# Nanobody recognition of a mycobacterial heme oxygenase

The target is the mycobilin-producing heme oxygenase of Mycobacterium tuberculosis.

Target sequence: MPVVKINAIEVPAGAGPELEKRFAHRAHAVENSPGFLGFQLLRPVKGEERYFVVTHWESDEAFQAWANGPAIAAHAGHRANPVATGASLLEFEVVLDVGGTGKTA

Starting nanobody, numbered sequentially rather than by an antibody scheme: EVQLVESGGGVVQPGGSLRLSCAASGFSSGIDAMYWYRQAAGIERELIASIYDSGLILYVDSVKGRFTISRDNSENTMYLQMNSLRAEDTGLYYCTAEDGGNFRLLLLGENRYWGQGTLVTVSS

Predicted structure:
Amino acid sequence: MPVVKINAIEVPAGAGPELEKRFAHRAHAVENSPGFLGFQLLRPVKGEERYFVVTHWESDEAFQAWANGPAIAAHAGHRANPVATGASLLEFEVVLDVGGTGKTA
Amino acid sequence: EVQLVESGGGVVQPGGSLRLSCAASGFSSGIDAMYWYRQAAGIERELIASIYDSGLILYVDSVKGRFTISRDNSENTMYLQMNSLRAEDTGLYYCTAEDGGNFRLLLLGENRYWGQGTLVTVSS
């Protein structure tokens, strides 16, 4: 079942371009992963103040294999004790997917 | 072995000054950004100052003109110079840092590390 994983990131006012630059330089780390379907970084415009990192996967297993890869596992064992953060991972199953044809002007 | 160690907190009179330090170690891929947060009793943590590896510095309005953030990259140490202190500045001050090297941690929201905090008390 296709899934969507969203990291909702609180970004200080004026720091949006810094976040966008970080993603632009590093986004290739995920593009060749098995089961990866796409990635979007969304800038808030109205109704939400956080940036959304939206990733699409063929399955939860594909996401978990990528998320728990050797680099993350090795790093997790030495991470400082986390406290509540301003970032949240939101996880969804795609239960309806309707393709649009789009309209051109 | 990533560590952030704050120091420089203490008791000070209104109108006084303090200088906080945050020593960062264990960041083998560099540090994209460092921040100061504060937490008064009964209130959620508040971001007050940001410094980025690009040199961008941002403050919230309540501290502009009174607080100055700086960073010594040769020692991976961040400072907060706090002047004209007021009673509402009382609280625990936390240093944070964002790891620069691991895109997976960035995507998962696990790239930020926190210190234990240093207490600032402004009282007459």
């Amino acid at each position: 079942m296709p899934v969507v994983k969203i990291n909702a990131i609180e970004v200080p006012a004026g720091a949006g371009p810094e976040l966008e630059k970080r993603f632009a330089h590093r986004a290739h780390a995920v593009e060749n992963s098995p089961g990866f379907l796409g990635f979007q970084l969304l800038r808030p415009v109205k109704g939400e103040e956080r940036y959304f990192v939206v990733t699409h996967w063929e399955s939860d297993e594909a996401f978990q294999a990528w998320a728990n890869g050797p680099a993350i596992a090795a790093h997790a064992g030495h991470r400082a004790n986390p406290v509540a953060t301003g970032a949240s991972l939101l996880e969804f199953e795609v239960v309806l997917d309707v393709g649009g044809t789009g309209k051109t002007a | 072995e990533v560590q952030l160690v704050e120091s420089g907190g203490g008791v000070v009179q209104p109108g006084g000054s303090l200088r906080l330090s945050c020593a960062a170690s264990g960041f083998s891929s560099g540090i994209d950004a460092m921040y100061w947060y504060r937490q008064a009793a009964g209130i959620e943590r508040e971001l007050i100052a940001s410094i980025y590896d690009s040199g961008l510095i941002l403050y919230v309005d309540s501290v502009k003109g009174r607080f100055t953030i700086s960073r010594d990259n040769s020692e991976n140490t961040m400072y907060l110079q706090m002047n004209s202190l007021r009673a509402e500045d009382t609280g625990l001050y936390y240093c944070t840092a964002e790891d620069g090297g691991n895109f997976r941690l960035l995507l998962l929201g696990e790239n930020r590390y926190w210190g234990q905090g240093t207490l600032v008390t402004v009282s007459s």

Every structure and outcome described here is a computed prediction, and none rests on measurement.

## 1. E98S + E110Q

The net result of E98S + E110Q is essentially unchanged predicted binding, and the starting design remains the reference. Both CDR3 glutamates form salt bridges, E98 with target R22 and E110 with target R79. S98 has no lasting contact, while Q110 rests against target H75 and makes a backbone hydrogen bond to it. Binder D53 now pairs with R22, which may help offset the lost bridges.

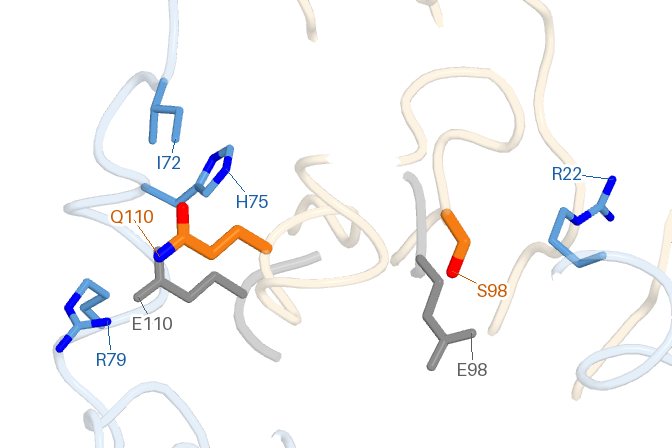
E98S and E110Q, with old side chains in gray, new ones in orange, and target R22, I72, H75 and R79 in blue. Throughout, dashed lines are the polar contacts of just the one model drawn; the description keeps to bonds found in a majority of the models.

## 2. L105T

With L105T, predicted affinity falls slightly, and the substitution is dropped. The CDR3 leucine lies against I72 and H75 on a target helix, whereas threonine holds neither. The shorter, more polar side chain probably cannot cover this surface.

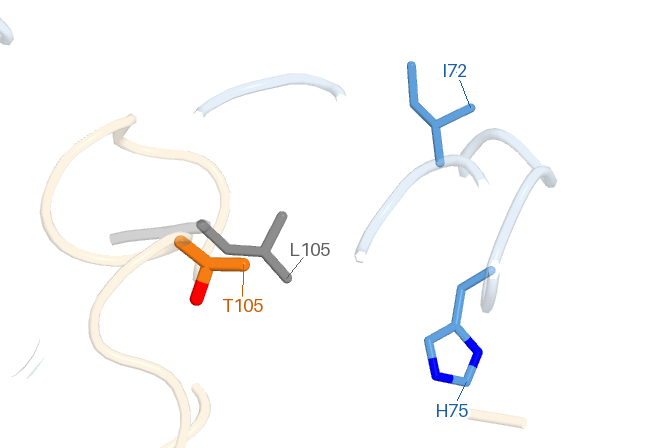
L105T beside target I72 and H75.

## 3. L58I + D99L + R104I

Compared with the reference, L58I + D99L + R104I is predicted to bind worse and is set aside. In CDR3, R104 lies against target W66 and I72 and hydrogen-bonds to the W66 backbone. Isoleucine cannot make that bond, and it meets target E31, F36 and W66 in a shifted pose. L99 loses the aspartate's faint contact with target H75, and I58 in CDR2 trades target G14 for P12. No one substitution can be assigned the loss.

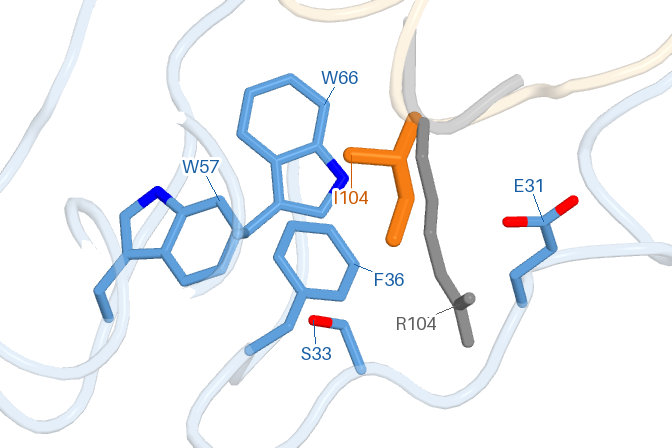
R104I near target E31, S33, F36, W57 and W66, with the old binder overlaid on the new pose.

## 4. Y52K

The computed effect of Y52K on binding is strongly unfavorable, so tyrosine stays. This CDR2 ring sits against target A15 and E18. Lysine might seem a natural partner for E18, but the variant cannot be placed reliably on the target. The broad aromatic surface appears to supply something that a flexible, charged chain does not.

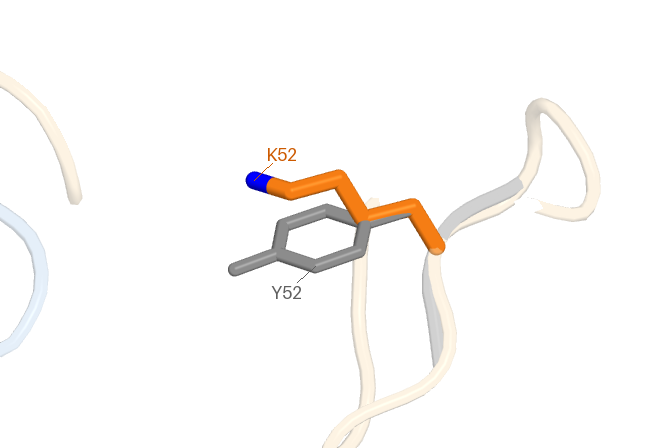
Y52K, with the old binder overlaid on the new pose and no target residue near enough to draw.

## 5. D32Q

When D32Q is applied, binding is expected to weaken slightly, and the reference stands. D32 in CDR1 forms salt bridges with both R22 and R26 of the target. Glutamine still touches R22 and hydrogen-bonds to it, but a neutral amide is probably a poorer match for two neighboring arginines.

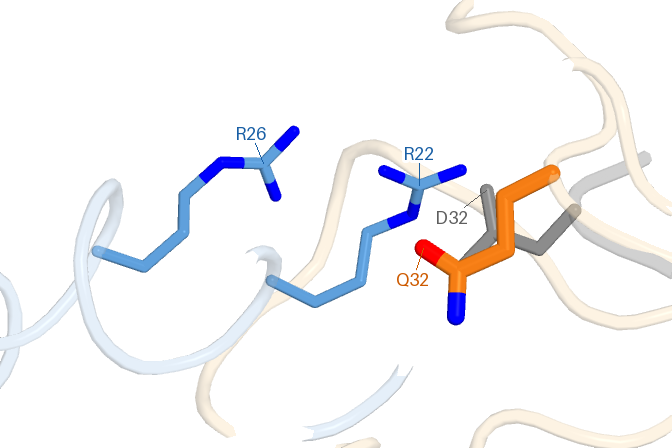
D32Q beside target R22 and R26.

## 6. G30S + E110K

The net result of G30S + E110K is improved predicted binding, and this variant becomes the reference. Position 30 in CDR1 has no stable target contact before or after. Position 110 gives up its salt bridge with target R79, and the lysine only grazes target I72. These contacts do not explain the gain, and either substitution could be responsible.

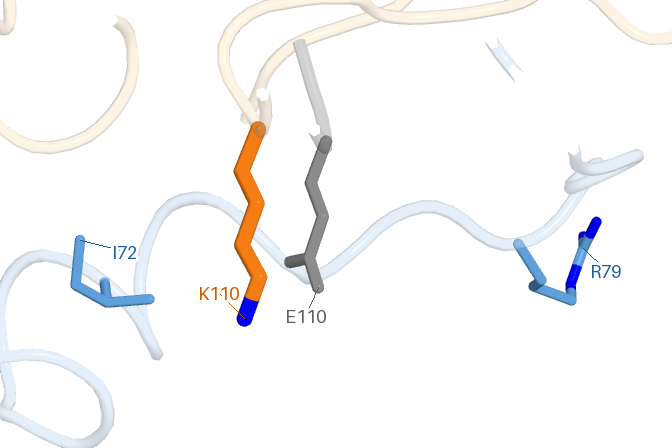
E110K with target I72 and R79.

## 7. D53L + L107T

With D53L + L107T, predicted affinity falls sharply, and neither substitution is kept. In the reference, L107 of CDR3 nestles among target F23, F39 and W66, while D53 of CDR2 lies near the like-charged target E18. The variant has no dependable binding geometry. A small polar residue plausibly suits the aromatic cluster poorly, although L53 may also contribute.

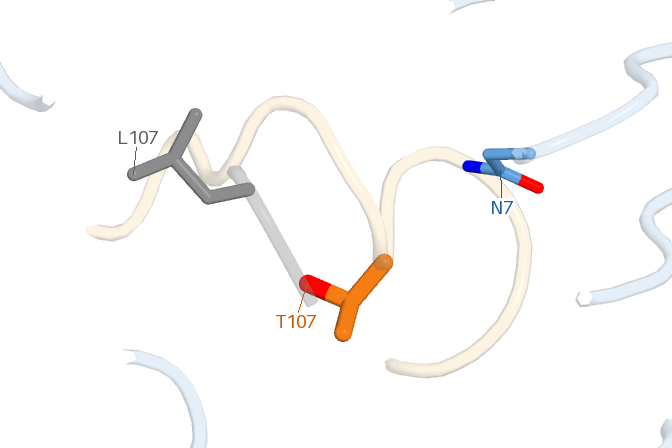
L107T near target N7, with the old binder overlaid on the new pose.

## 8. S29G + D53S + R112K

Compared with the reference, S29G + D53S + R112K is predicted to bind about equally well and is not adopted. S53 removes the negative charge near target E18 but forms no lasting contact. K112 in CDR3 brushes target A80, N81, P82 and T85, where arginine brushes only T85. Position 29 in CDR1 engages nothing in either form. Any relief of repulsion brings no net benefit in this combination.

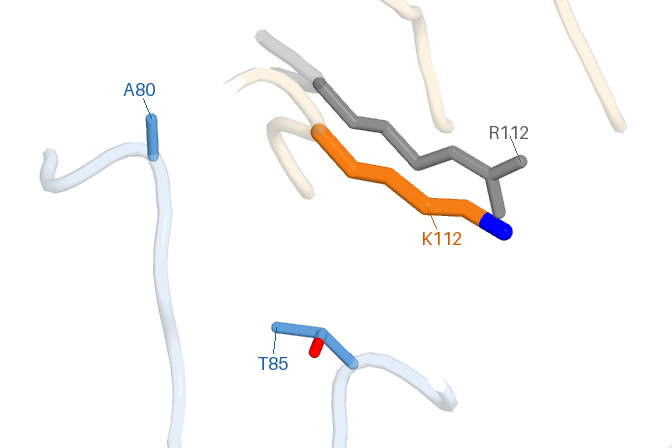
R112K near target A80 and T85.

## 9. D53S + L106M + R112K

The computed effect of D53S + L106M + R112K on binding is favorable, and all three enter the reference. In CDR3, L106 touches only target F23. Methionine spreads across target R22, F23 and R26, and a backbone hydrogen bond to target N7, present in the starting design, returns. Neither S53 nor K112 holds a stable contact.

Variant 8 shares those two substitutions without a gain, which points to M106, although its additional S29G makes the comparison imperfect. The longer, more flexible methionine probably follows the helix surface more closely than a branched leucine does.

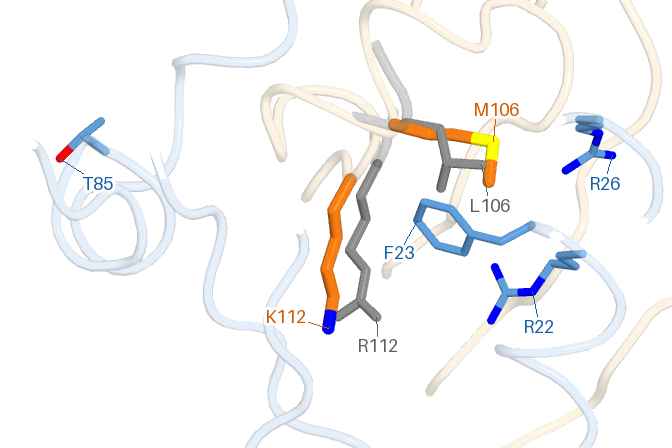
L106M and R112K with target R22, F23, R26 and T85.

## 10. S28T + L105K

When S28T + L105K is applied, binding is expected to weaken, and the pair is discarded. K105 keeps the contact with target H75 and adds a hydrogen bond to target H78, but leaves target I72. Position 28 in CDR1 has no persistent partner either way. Together with L105T, this suggests that position 105 needs nonpolar bulk against I72, though an effect of S28T cannot be excluded.

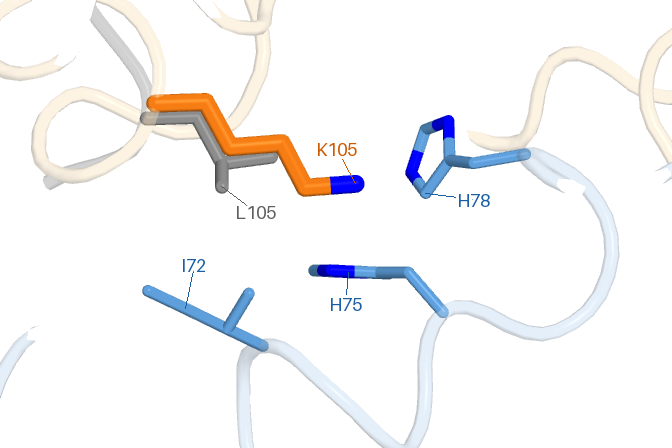
L105K beside target I72, H75 and H78.

## 11. K110R

The net result of K110R is slightly improved predicted binding, and arginine joins the reference. The lysine has no settled contact at this stage, whereas arginine hydrogen-bonds to the backbone of target A67. Its longer reach and additional hydrogen-bond donors may account for the small gain.

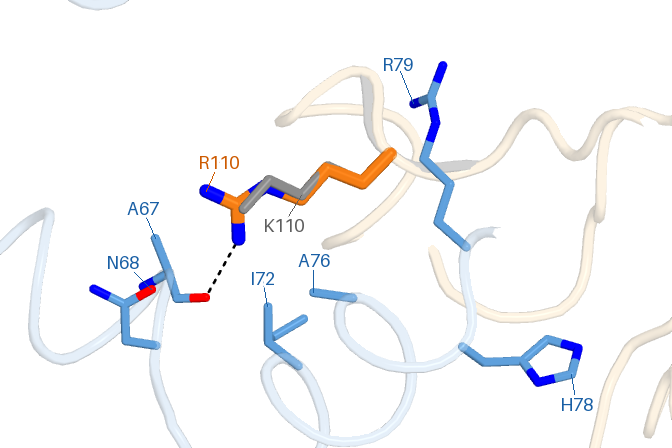
K110R with target A67, N68, I72, A76, H78 and R79.

## 12. S30G + M106L + R110E

With S30G + M106L + R110E, predicted affinity falls steeply, and the reference is retained. All three positions revert to their starting residues. G30 has no stable contact, L106 keeps only target F23, and E110 exchanges the bond to target A67 for glancing contact with I72 and H75. Binder F103 also loses target V30 and F39, and binder R104 loses a salt bridge with target E31. The combined changes appear to loosen CDR3 beyond the substituted sites.

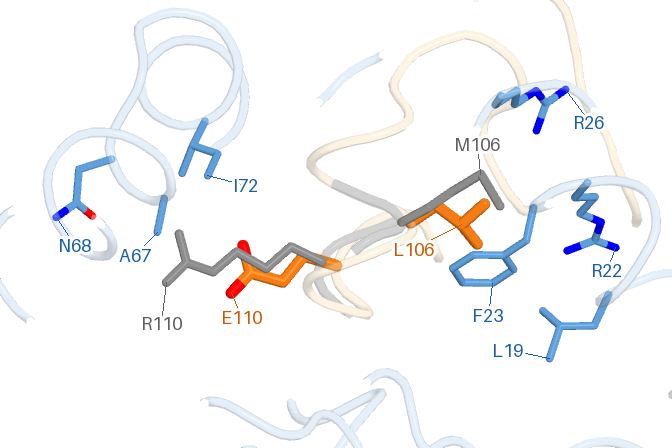
M106L and R110E with target L19, R22, F23, R26, A67, N68 and I72.

## 13. S53D + I57K + K112R

Compared with the reference, S53D + I57K + K112R is predicted to bind worse and is not carried forward. D53 again places a negative charge near target E18, and position 57 in CDR2 remains without a partner. R112 gains hydrogen bonds to the backbone of target N81 and T85, but binder D32 loses its bridge to target R22 and binder M106 leaves target R26. Repulsion and these losses may outweigh the new bonds, although the three substitutions cannot be separated.

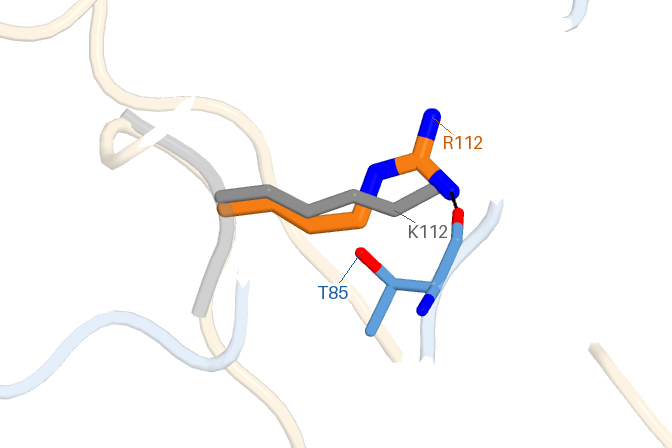
K112R beside target T85.

## 14. S28T + R110E

The computed effect of S28T + R110E on binding is unfavorable, and the reference is unchanged. E110 restores the salt bridge with target R79 at the cost of the bond to target A67, while T28 makes no stable contact. As in variant 12, binder F103 loses target V30 and F39, and binder R104 loses its bridge to target E31. This recurrence suggests that glutamate at 110 alters the seating of CDR3, though R110E is never tested alone.

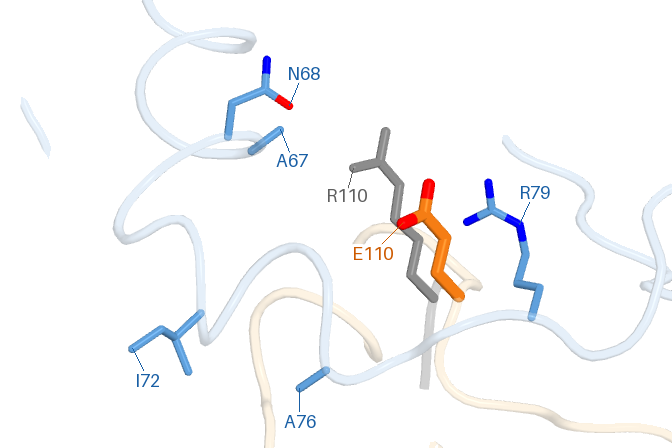
R110E with target A67, N68, I72, A76 and R79.

## What the target favors

The best design is variant 11, which carries G30S + D53S + L106M + E110R + R112K relative to the start. It is predicted to bind far better than the starting nanobody, and its interface is modelled with moderate confidence.

Final sequence: EVQLVESGGGVVQPGGSLRLSCAASGFSSSIDAMYWYRQAAGIERELIASIYSSGLILYVDSVKGRFTISRDNSENTMYLQMNSLRAEDTGLYYCTAEDGGNFRLMLLGRNKYWGQGTLVTVSS

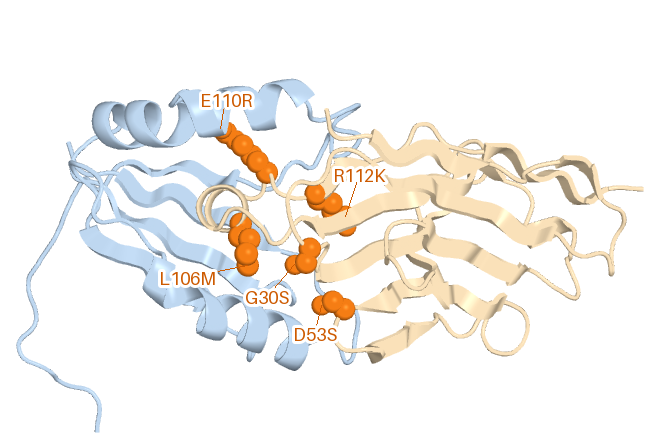
The final complex, with the target in pale blue, the binder in pale orange, and side chains that differ from the start as orange spheres.

The predictions favor a largely hydrophobic CDR3, from F103 to L108, set against target F23, F39, W66 and I72. Within it they favor leucine at 105 and, on the evidence of combined substitutions, methionine at 106, leucine at 107 and arginine at 104. At binder position 110, arginine reaches the target backbone and is slightly preferred to lysine. Around this core, the models favor an acidic D32 facing target R22 and R26, and an aromatic Y52 against target A15 and E18.

The predictions argue against lysine at binder position 52 and polar residues at 105, and less directly against threonine at 107 and acidic residues at 53 or 110. An added salt bridge or hydrogen bond is no assurance of stronger predicted binding when the close fit of CDR3 is lost along the way.